# Reading a minibinder interface with glutamyl-tRNA synthetase

The target is glutamyl-tRNA synthetase from Sordariomycetidae, possibly a single domain of it: MTRWLGLREPAASPALQLACRAQHFRRWELPRSSYPMTRAGYLTWRAKQKAQAAAQVAELLSSSADIQPPLPPEEVERVAALVRKEDLKNNDETQALEDVACLVFLDDQFDEFEKKSEIDEEKMVGILRKTWAKMTEKGRELALGMELSERAKALIGKALESENQS

The starting binder has 75 residues: QEDEYLEDLWEELAAFEIFLENLVDDDDDPDDPDDPRDFSSLYSSVESEFRNSKDAKRVYERSLFEALSKIRNKQ

This is the structural model for those sequences.
């Protein structure tokens, strides 16, 4: 995460750097199995994870005796808002975090998820197309410079050729 | 080494979120055969490995405090 943030936004604000380190904070404490195994249960689980992570990071940054001098409350709220992915369409810092997550996915994790998931090639191509579509131009530029496996290159190539306007 | 391992799991969780968002959140078809239940086991596996680490909370908190310390030392 940090390496890709350094490439994506070399002048990243303190709040953006902290949010990048903290965005998955304690998410393992809210297991998927605690929610109904339905689409609605999944969506509720995802919303709760984001809200919980943001709240816990804000509490940690506000109350930790290890942080001296204390962070200003407005800086704590800026970090929490980024962890919640607030205003993704309009906030450049939130978009940078999303780019970084997409870059990590494409870099080393895609091949493993394909193997573990047993999803067919057509579905994986669709996932890659959607991943590419949500990235900013800066994120896409970094992705084009990646060293990818021959399998990943082939599927990305299909995703870019098969992109529809509908 | 343990800290590096937990950081790799952290990146796997981040990547898995992108995977799930693109699989589920863009699908408006109520008859979609790809139920997110089928893929949440991958997430649960990574969660379980991370949760079994007695140092997971410490590693995340330390990483955050180290980032803040570096930011402040540049000021």
């Amino acid at each position: 995460m940090t390496r890709w943030l350094g490439l994506r936004e070399p002048a990243a604000s303190p709040a953006l750097q902290l949010a990048c380190r903290a965005q998955h904070f304690r998410r393992w404490e809210l297991p998927r199995s605690s929610y109904p195994m339905t689409r609605a249960g999944y969506l509720t689980w995802r919303a709760k994870q984001k809200a919980q992570a943001a709240a816990q990071v804000a509490e940690l940054l506000s109350s930790s005796a290890d942080i001296q001098p204390p962070l200003p409350p407005e800086e704590v709220e800026r970090v929490a808002a980024l962890v919640r992915k607030e205003d993704l369409k309009n906030n450049d810092e939130t978009q940078a975090l999303e780019d970084v997550a997409c870059l990590v996915f494409l870099d080393d994790q895609f091949d493993e998820f394909e193997k573990k998931s047993e999803i067919d090639e057509e579905k994986m191509v669709g996932i890659l197309r959607k991943t590419w579509a949500k990235m900013t131009e800066k994120g896409r530029e970094l992705a084009l410079g990646m060293e990818l496996s021959e399998r990943a290159k082939a599927l990305i190539g299909k995703a870019l050729e098969s992109e529809n306007q509908s | 080494q343990e800290d590096e391992y937990l950081e790799d799991l952290w990146e796997e969780l981040a990547a898995f979120e992108i995977f799930l968002e693109n699989l589920v959140d863009d699908d408006d078809d109520p008859d979609d055969p790809d139920d997110p239940r089928d893929f949440s086991s991958l997430y649960s596996s990574v969660e379980s490995e991370f949760r079994n680490s007695k140092d997971a909370k410490r590693v995340y908190e330390r990483s955050l405090f180290e980032a803040l310390s570096k930011i402040r030392n540049k000021q």

The site is broad and mostly helical. The binder's first helix lies against target Phe105 and Phe113, with basic Arg27, Arg46 and Lys134 also in reach. An acidic loop follows, passing target Arg39 and Lys130. The second and third helices meet at target Trp28, and the third continues over Phe25, Leu60 and Leu18.

All structures and changes in binding here come from calculation, not experiment. Each mutant is built on the running best and compared with it, and substitutions always refer to the binder.

## 1. Two loop charges

Q: Asp26 rests on target Lys130, and Arg37 hydrogen-bonds to the backbone of target Met37. What does Asp26His + Arg37Gly do?

A: The pair is predicted to be neutral, so the starting design stays. His26 still touches Lys130, while Gly37 has no lasting contact. The arginine's hydrogen bond appears dispensable.

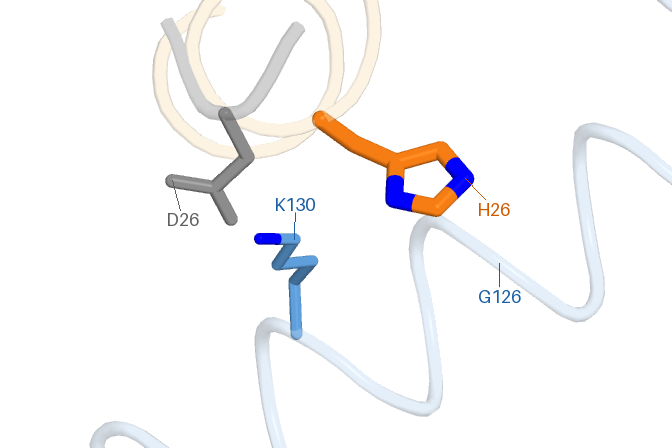
Asp26His near target Gly126 and Lys130, with the old side chain gray, the new one orange and target residues blue. In every panel, a dashed line is a polar contact in that particular model; the text goes by what most predictions agree on, which may be fewer bonds.

## 2. The loop and third helix

Q: Asp35 grazes target Met37, and Phe65 covers target Leu60, Ser64, Asp66 and Ile67. How does Asp35Asn + Phe65Ile fare?

A: Predicted binding is stronger, and this mutant becomes the running best. Asn35 sits free, and Ile65 keeps only Asp66 and Ile67. However, binder Trp10 and Leu13 now reach target Phe25 and Trp28, so the smaller side chain may help the helices settle, though neither substitution is tested alone.

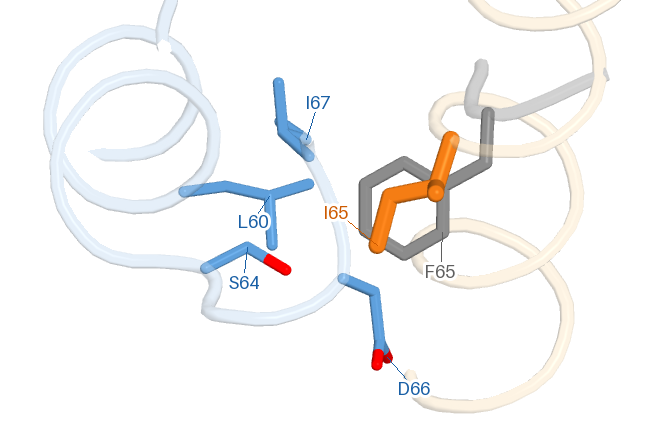
Phe65Ile beside target Leu60, Ser64, Asp66 and Ile67.

## 3. Two aromatic rings

Q: Phe19 fills a greasy patch including target Phe105, Phe113, Met124 and Ile127, while Tyr60 lies on target Ala22, Phe25 and Arg26. What follows from Phe19Ile + Tyr60Glu?

A: The calculation favors it, and both substitutions carry forward. The binder shifts, leaving Ile19 on target Phe105, Gln109 and Phe113. Glu60 forms a salt bridge with Arg26 and hydrogen-bonds to its backbone and to target Trp28. A carboxylate suits these hydrogen-bond donors, which plausibly contributes to the gain.

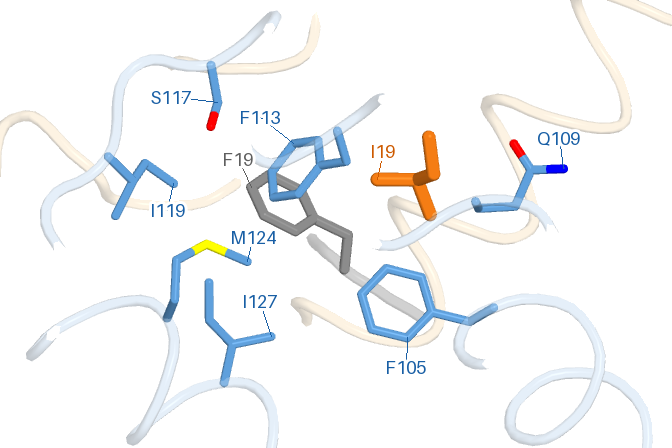
Phe19Ile among target Phe105, Gln109, Phe113, Met124 and Ile127.

## 4. Changes of size

Q: Leu20 touches target Trp45, and Asn22 hydrogen-bonds to target Thr131. Ser40 meets target Arg32, and Ile71 meets target Pro14, Gln17 and Leu18. What about Leu20Val + Asn22Trp + Ser40Gln + Ile71Val?

A: This is predicted to impair binding. Val20 trades Trp45 for target Tyr42, Gln40 moves to target Met37, and Val71 loses Leu18. Trp22 lies on target Lys134 without the Thr131 bond. Shorter hydrophobic side chains and a bulky replacement for asparagine could each loosen the fit.

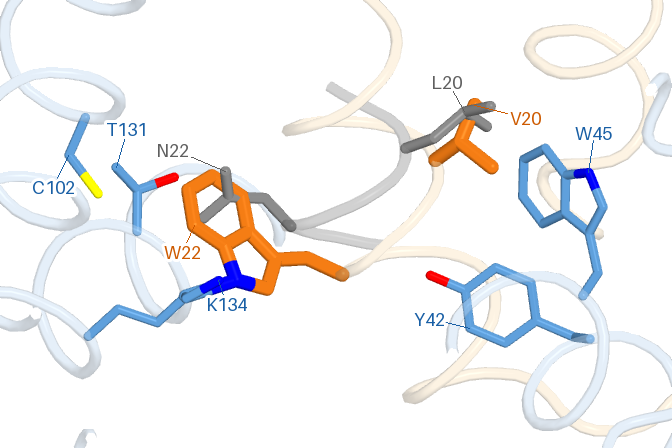
Asn22Trp and Leu20Val with target Tyr42, Trp45, Thr131 and Lys134.

## 5. Two amides in the loop

Q: Asp25 pairs with target Lys130, and Phe39 nestles against target Phe113 and Ile119. How does Asp25Asn + Phe39Asn compare?

A: Predicted binding is weaker. Asn25 only brushes target Arg39 and Leu43, and Asn39 scarcely reaches Phe113. Both a salt bridge and hydrophobic packing disappear, and a small amide is probably a poor substitute for a ring on this nonpolar surface.

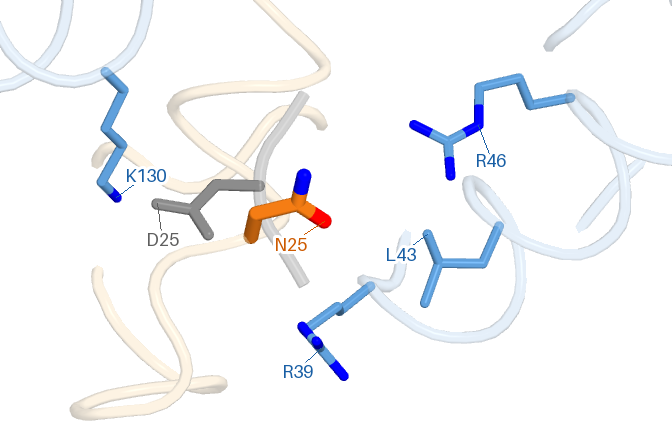
Asp25Asn near target Arg39, Leu43, Arg46 and Lys130.

## 6. Four charged positions

Q: Asp34 touches target Lys123, Arg37 touches target Thr38 and Tyr42, Arg51 hydrogen-bonds to the backbone of target Trp28, and Glu61 pairs with target Arg26. What does Asp34Asn + Arg37Lys + Arg51Leu + Glu61Tyr bring?

A: The mutant is disfavored by the calculation, and the binder shifts. Asn34 and Lys37 disengage, and Leu51 touches Trp28 without the hydrogen bond. Tyr61 bonds to target Ser64 and Asp66 instead of Arg26. The new bonds apparently fail to repay the lost ones.

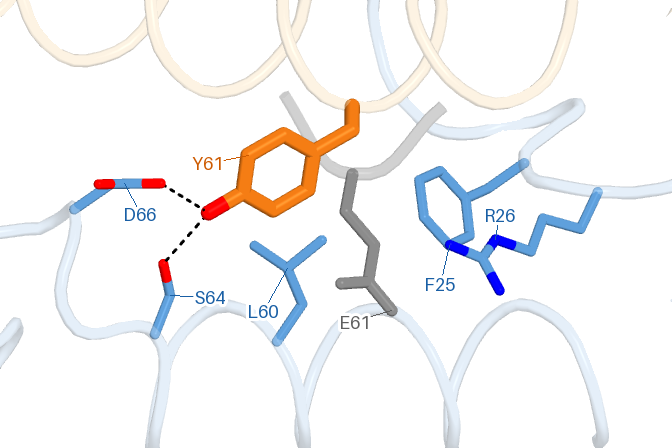
Glu61Tyr with target Phe25, Arg26, Leu60, Ser64 and Asp66.

## 7. Acids on the third helix

Q: Besides pairing with target Arg26, Glu61 rests on target Phe25 and Leu60. Ile65 touches target Asp66 and Ile67. What happens with Glu61Asp + Ile65Glu?

A: The pair is predicted to be damaging. Asp61 keeps the salt bridge but loses Phe25. Glu65 hydrogen-bonds to target Ser64, yet places a negative charge next to Asp66. Repulsion and reduced packing are both plausible causes.

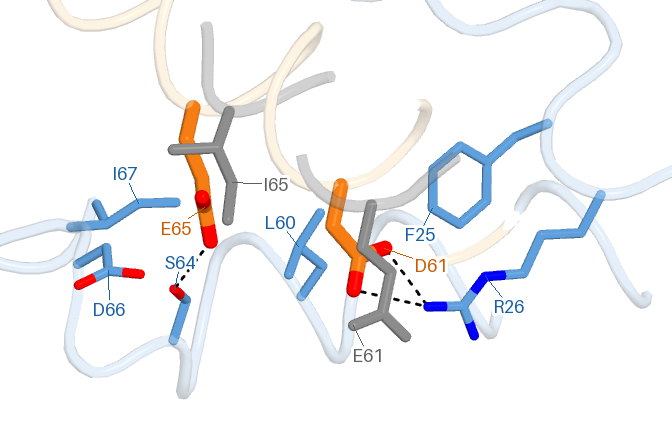
Ile65Glu and Glu61Asp facing target Arg26, Leu60, Ser64, Asp66 and Ile67.

## 8. Two branched side chains

Q: Ala14 hardly reaches target His24, and Asp25 has its salt bridge to target Lys130. What is the effect of Ala14Val + Asp25Thr?

A: Predicted binding is about the same, and the running best stands. Val14 rests on His24, while Thr25 still touches Lys130 and hydrogen-bonds through its backbone to target Arg39. The charge at 25 seems replaceable, which points toward Phe39Asn as the costlier substitution in mutant 5.

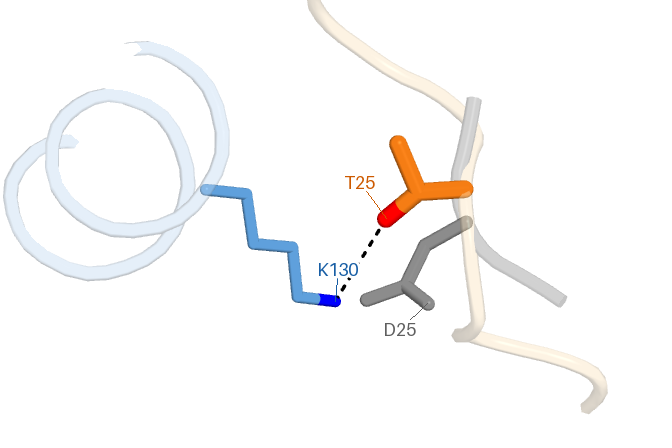
Asp25Thr beside target Lys130.

## 9. Three rings and an alanine

Q: Glu11 pairs with target Arg21, Ile19 touches target Phe105, Gln109 and Phe113, and Pro36 touches target Tyr42. Leu64 sits among target Leu18, Ala22, Phe25, Val57 and Leu60. How does Glu11Trp + Ile19His + Pro36Ala + Leu64Phe fare?

A: It is predicted to be deleterious. Trp11 lies on Arg21 without a salt bridge, Ala36 leaves Tyr42, and Phe64 gains target Leu61 but loses Phe25. His19 brings a polar ring against two phenylalanines, one of several possible costs.

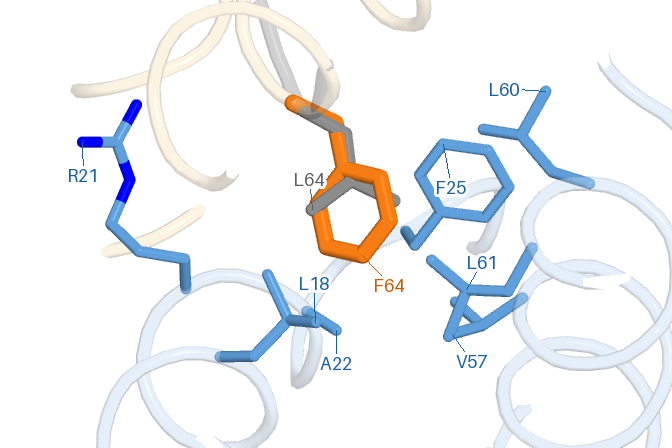
Leu64Phe among target Leu18, Ala22, Phe25, Val57, Leu60 and Leu61.

## 10. The first helix and loop

Q: Glu12 has no stable partner, Ala14 grazes target His24, and Asp32 pairs with target Lys123. What comes of Glu12Thr + Ala14Phe + Asp32Ser?

A: The calculation disfavors this mutant. Thr12 brushes target Gln109, and Ser32 loses the salt bridge. Phe14 spreads over target Met1, Gln23, His24 and Ala101, while binder Ile18 loses Met1, His24 and Val104. The ring may crowd its neighbor, although Ile18 also loses these contacts in mutants with no change at 14.

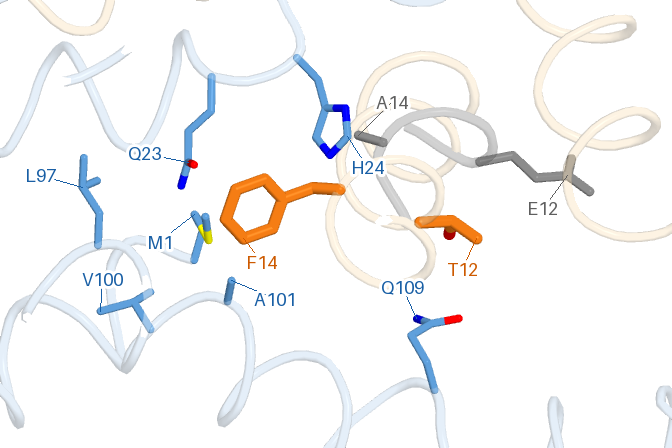
Ala14Phe and Glu12Thr with target Met1, Gln23, His24, Ala101 and Gln109.

## 11. Three polar positions

Q: Asp34 touches target Lys123, Glu60 bonds to target Arg26 and Trp28, and Arg72 hydrogen-bonds to the backbone of target Gln68 and Pro69. What does Asp34Ser + Glu60Ile + Arg72Asn do?

A: Predicted binding is far weaker, and the binder cannot be placed reliably enough to read new contacts. Isoleucine cannot make the side-chain bonds of Glu60, and asparagine lacks the reach of Arg72, so lost anchors are a reasonable suspicion.

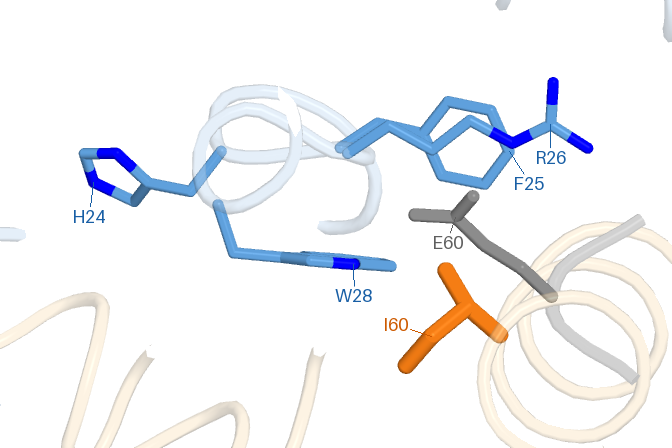
Glu60Ile with target His24, Phe25, Arg26 and Trp28.

## 12. Larger side chains on two helices

Q: Ala15 skims target Gln109, Ile18 touches target Met1, His24, Val104 and Phe105, and Lys57 pairs with target Glu29. How does Ala15Thr + Ile18Tyr + Lys57Arg compare?

A: The combination is predicted to improve binding and becomes the running best. Thr15 settles onto Gln109. Tyr18 lies against target His24, Ala101 and Val104 and hydrogen-bonds to Gln23. Arg57 keeps the salt bridge despite nearby target Arg26. Fuller packing along the first helix may explain the gain.

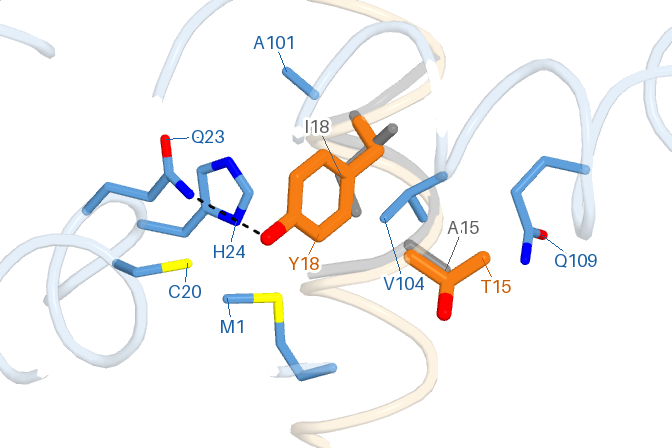
Ile18Tyr and Ala15Thr with target Gln23, His24, Ala101, Val104 and Gln109.

## 13. Two acids and a valine

Q: Asn22 hydrogen-bonds to target Thr131 and the backbone of target Ala101. Ser63 hydrogen-bonds to target Arg21, which Ala67 also touches. What about Asn22Glu + Ser63Asp + Ala67Val?

A: Predicted binding weakens, even though Glu22 pairs with target Lys134, Asp63 pairs with Arg21, and Val67 adds target Leu18. Glu22 keeps Thr131 but loses the Ala101 bond. That may matter, because an amide can donate a hydrogen bond to a backbone carbonyl and a carboxylate cannot.

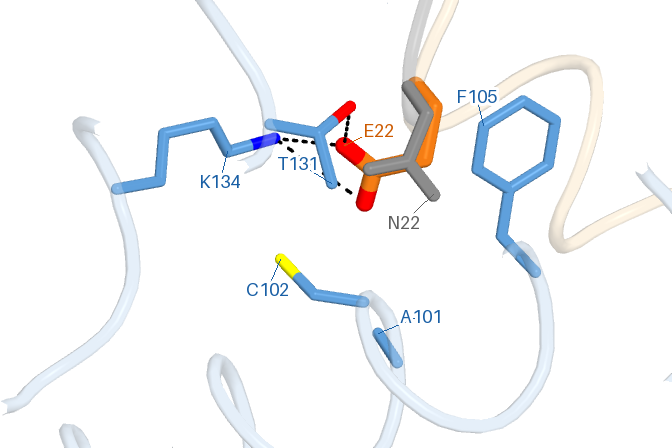
Asn22Glu among target Ala101, Phe105, Thr131 and Lys134.

## 14. An overlapping combination

Q: Asn22 and Ala67 start with the same partners, and Glu47 rests on target Trp28. What does Asn22Glu + Glu47Arg + Ala67Val give?

A: This too is predicted to be damaging. Arg47 bonds to the Trp28 backbone, and Val67 adds target Gln17 and Leu18. Glu22 abandons both original hydrogen bonds and sits between target Lys85 and like-charged Glu98. Losing the amide is again a likely cost, but Ala67Val is present both times and could share the blame.

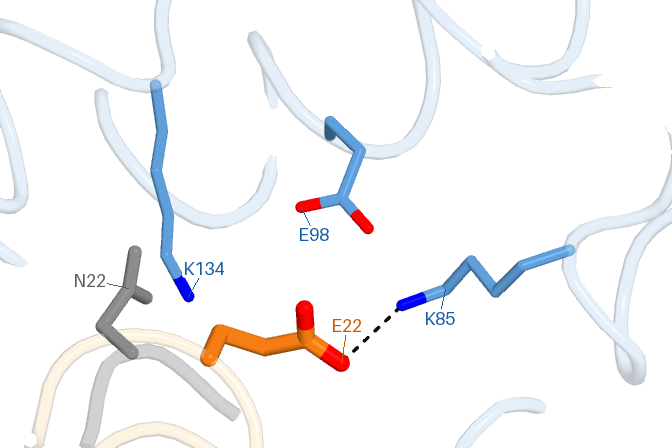
Asn22Glu near target Lys85, Glu98 and Lys134.

## 15. Two glutamates

Q: Glu12 has no lasting contact, while Glu21 pairs with target Arg27 and bonds through its backbone to target Lys134. How does Glu12Thr + Glu21Gln fare?

A: The pair is predicted to impair binding. Thr12 grazes target Lys116, and Gln21 merely rests on target Arg46. Binder Tyr18 also loses target Gln23, His24 and Val104. In this setting, little seems to replace the lost bonds.

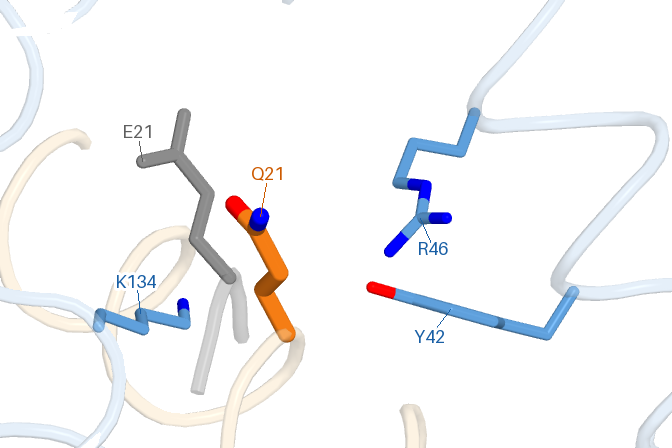
Glu21Gln with target Tyr42, Arg46 and Lys134.

## 16. Substitutions along the chain

Q: Trp10 skims target Arg21 and Trp28, Glu21 pairs with target Arg27, Asp25 bonds through its backbone to target Arg39, and Lys74 sits free. What follows from Trp10Asp + Glu21Gln + Asp25Ala + Lys74Gly?

A: The mutant is predicted to be beneficial and becomes the running best. Asp10 hydrogen-bonds to target His24. Gln21 now bonds to target Gln23 and Lys85 and keeps the backbone link to Lys134. Ala25 and Gly74 make no stable contacts, but binder Asp28 pairs with target Lys130. Since Glu21Gln also appears in mutant 15, its value probably depends on the accompanying substitutions.

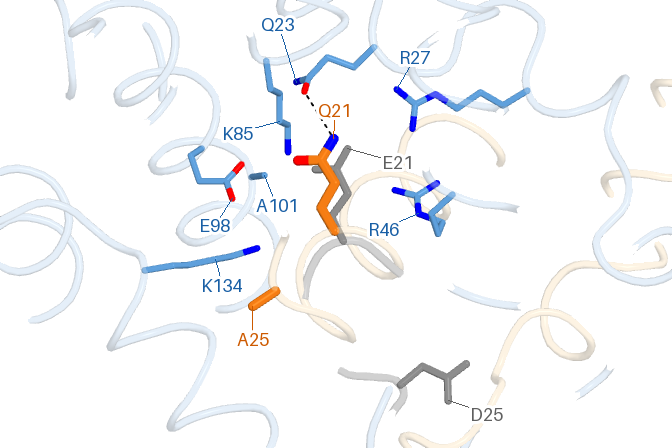
Glu21Gln and Asp25Ala with target Gln23, Arg27, Lys85, Ala101 and Lys134.

## What this target wants

The overall best is mutant 16, which also carries the substitutions of mutants 2, 3 and 12. Its predicted binding is far stronger than the starting design's, with a confidently modelled interface: QEDEYLEDLDEELATFEYILQNLVADDDDPDDPDNPRDFSSLYSSVESEFRNSKDARRVEERSLIEALSKIRNGQ

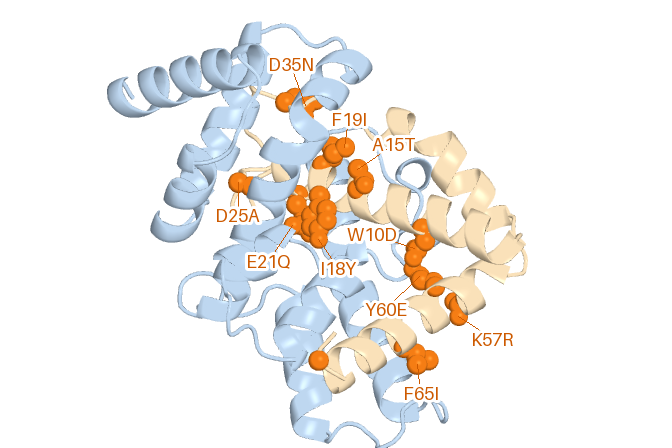
The final complex, with the target pale blue, the binder pale orange and side chains that differ from the start as orange spheres.

The predictions favor hydrophobic binder residues at 19, 23 and 39 around target Phe113, and at 64, 65, 68 and 71 along the surface formed by target Leu18, Leu60 and Ile67. On the first helix, the favored design sets Thr15 against target Gln109 and Tyr18 against Ala101 and Val104, with small Asn22 bonding to Ala101 and Thr131.

They also favor well-placed charges: binder Glu60 and Glu61 at target Arg26, Glu17 at target Arg27 and Arg46, and loop aspartates near the target's basic residues. Binder Arg51 and Arg72 supply hydrogen bonds to the target backbone.

The calculations argue against tryptophan or glutamate at 22, polar replacements at 19 and 39, an acid at 65 beside target Asp66, and stripping the polar anchors from 60 and 72. Because every mutant combines substitutions, these preferences remain inferences.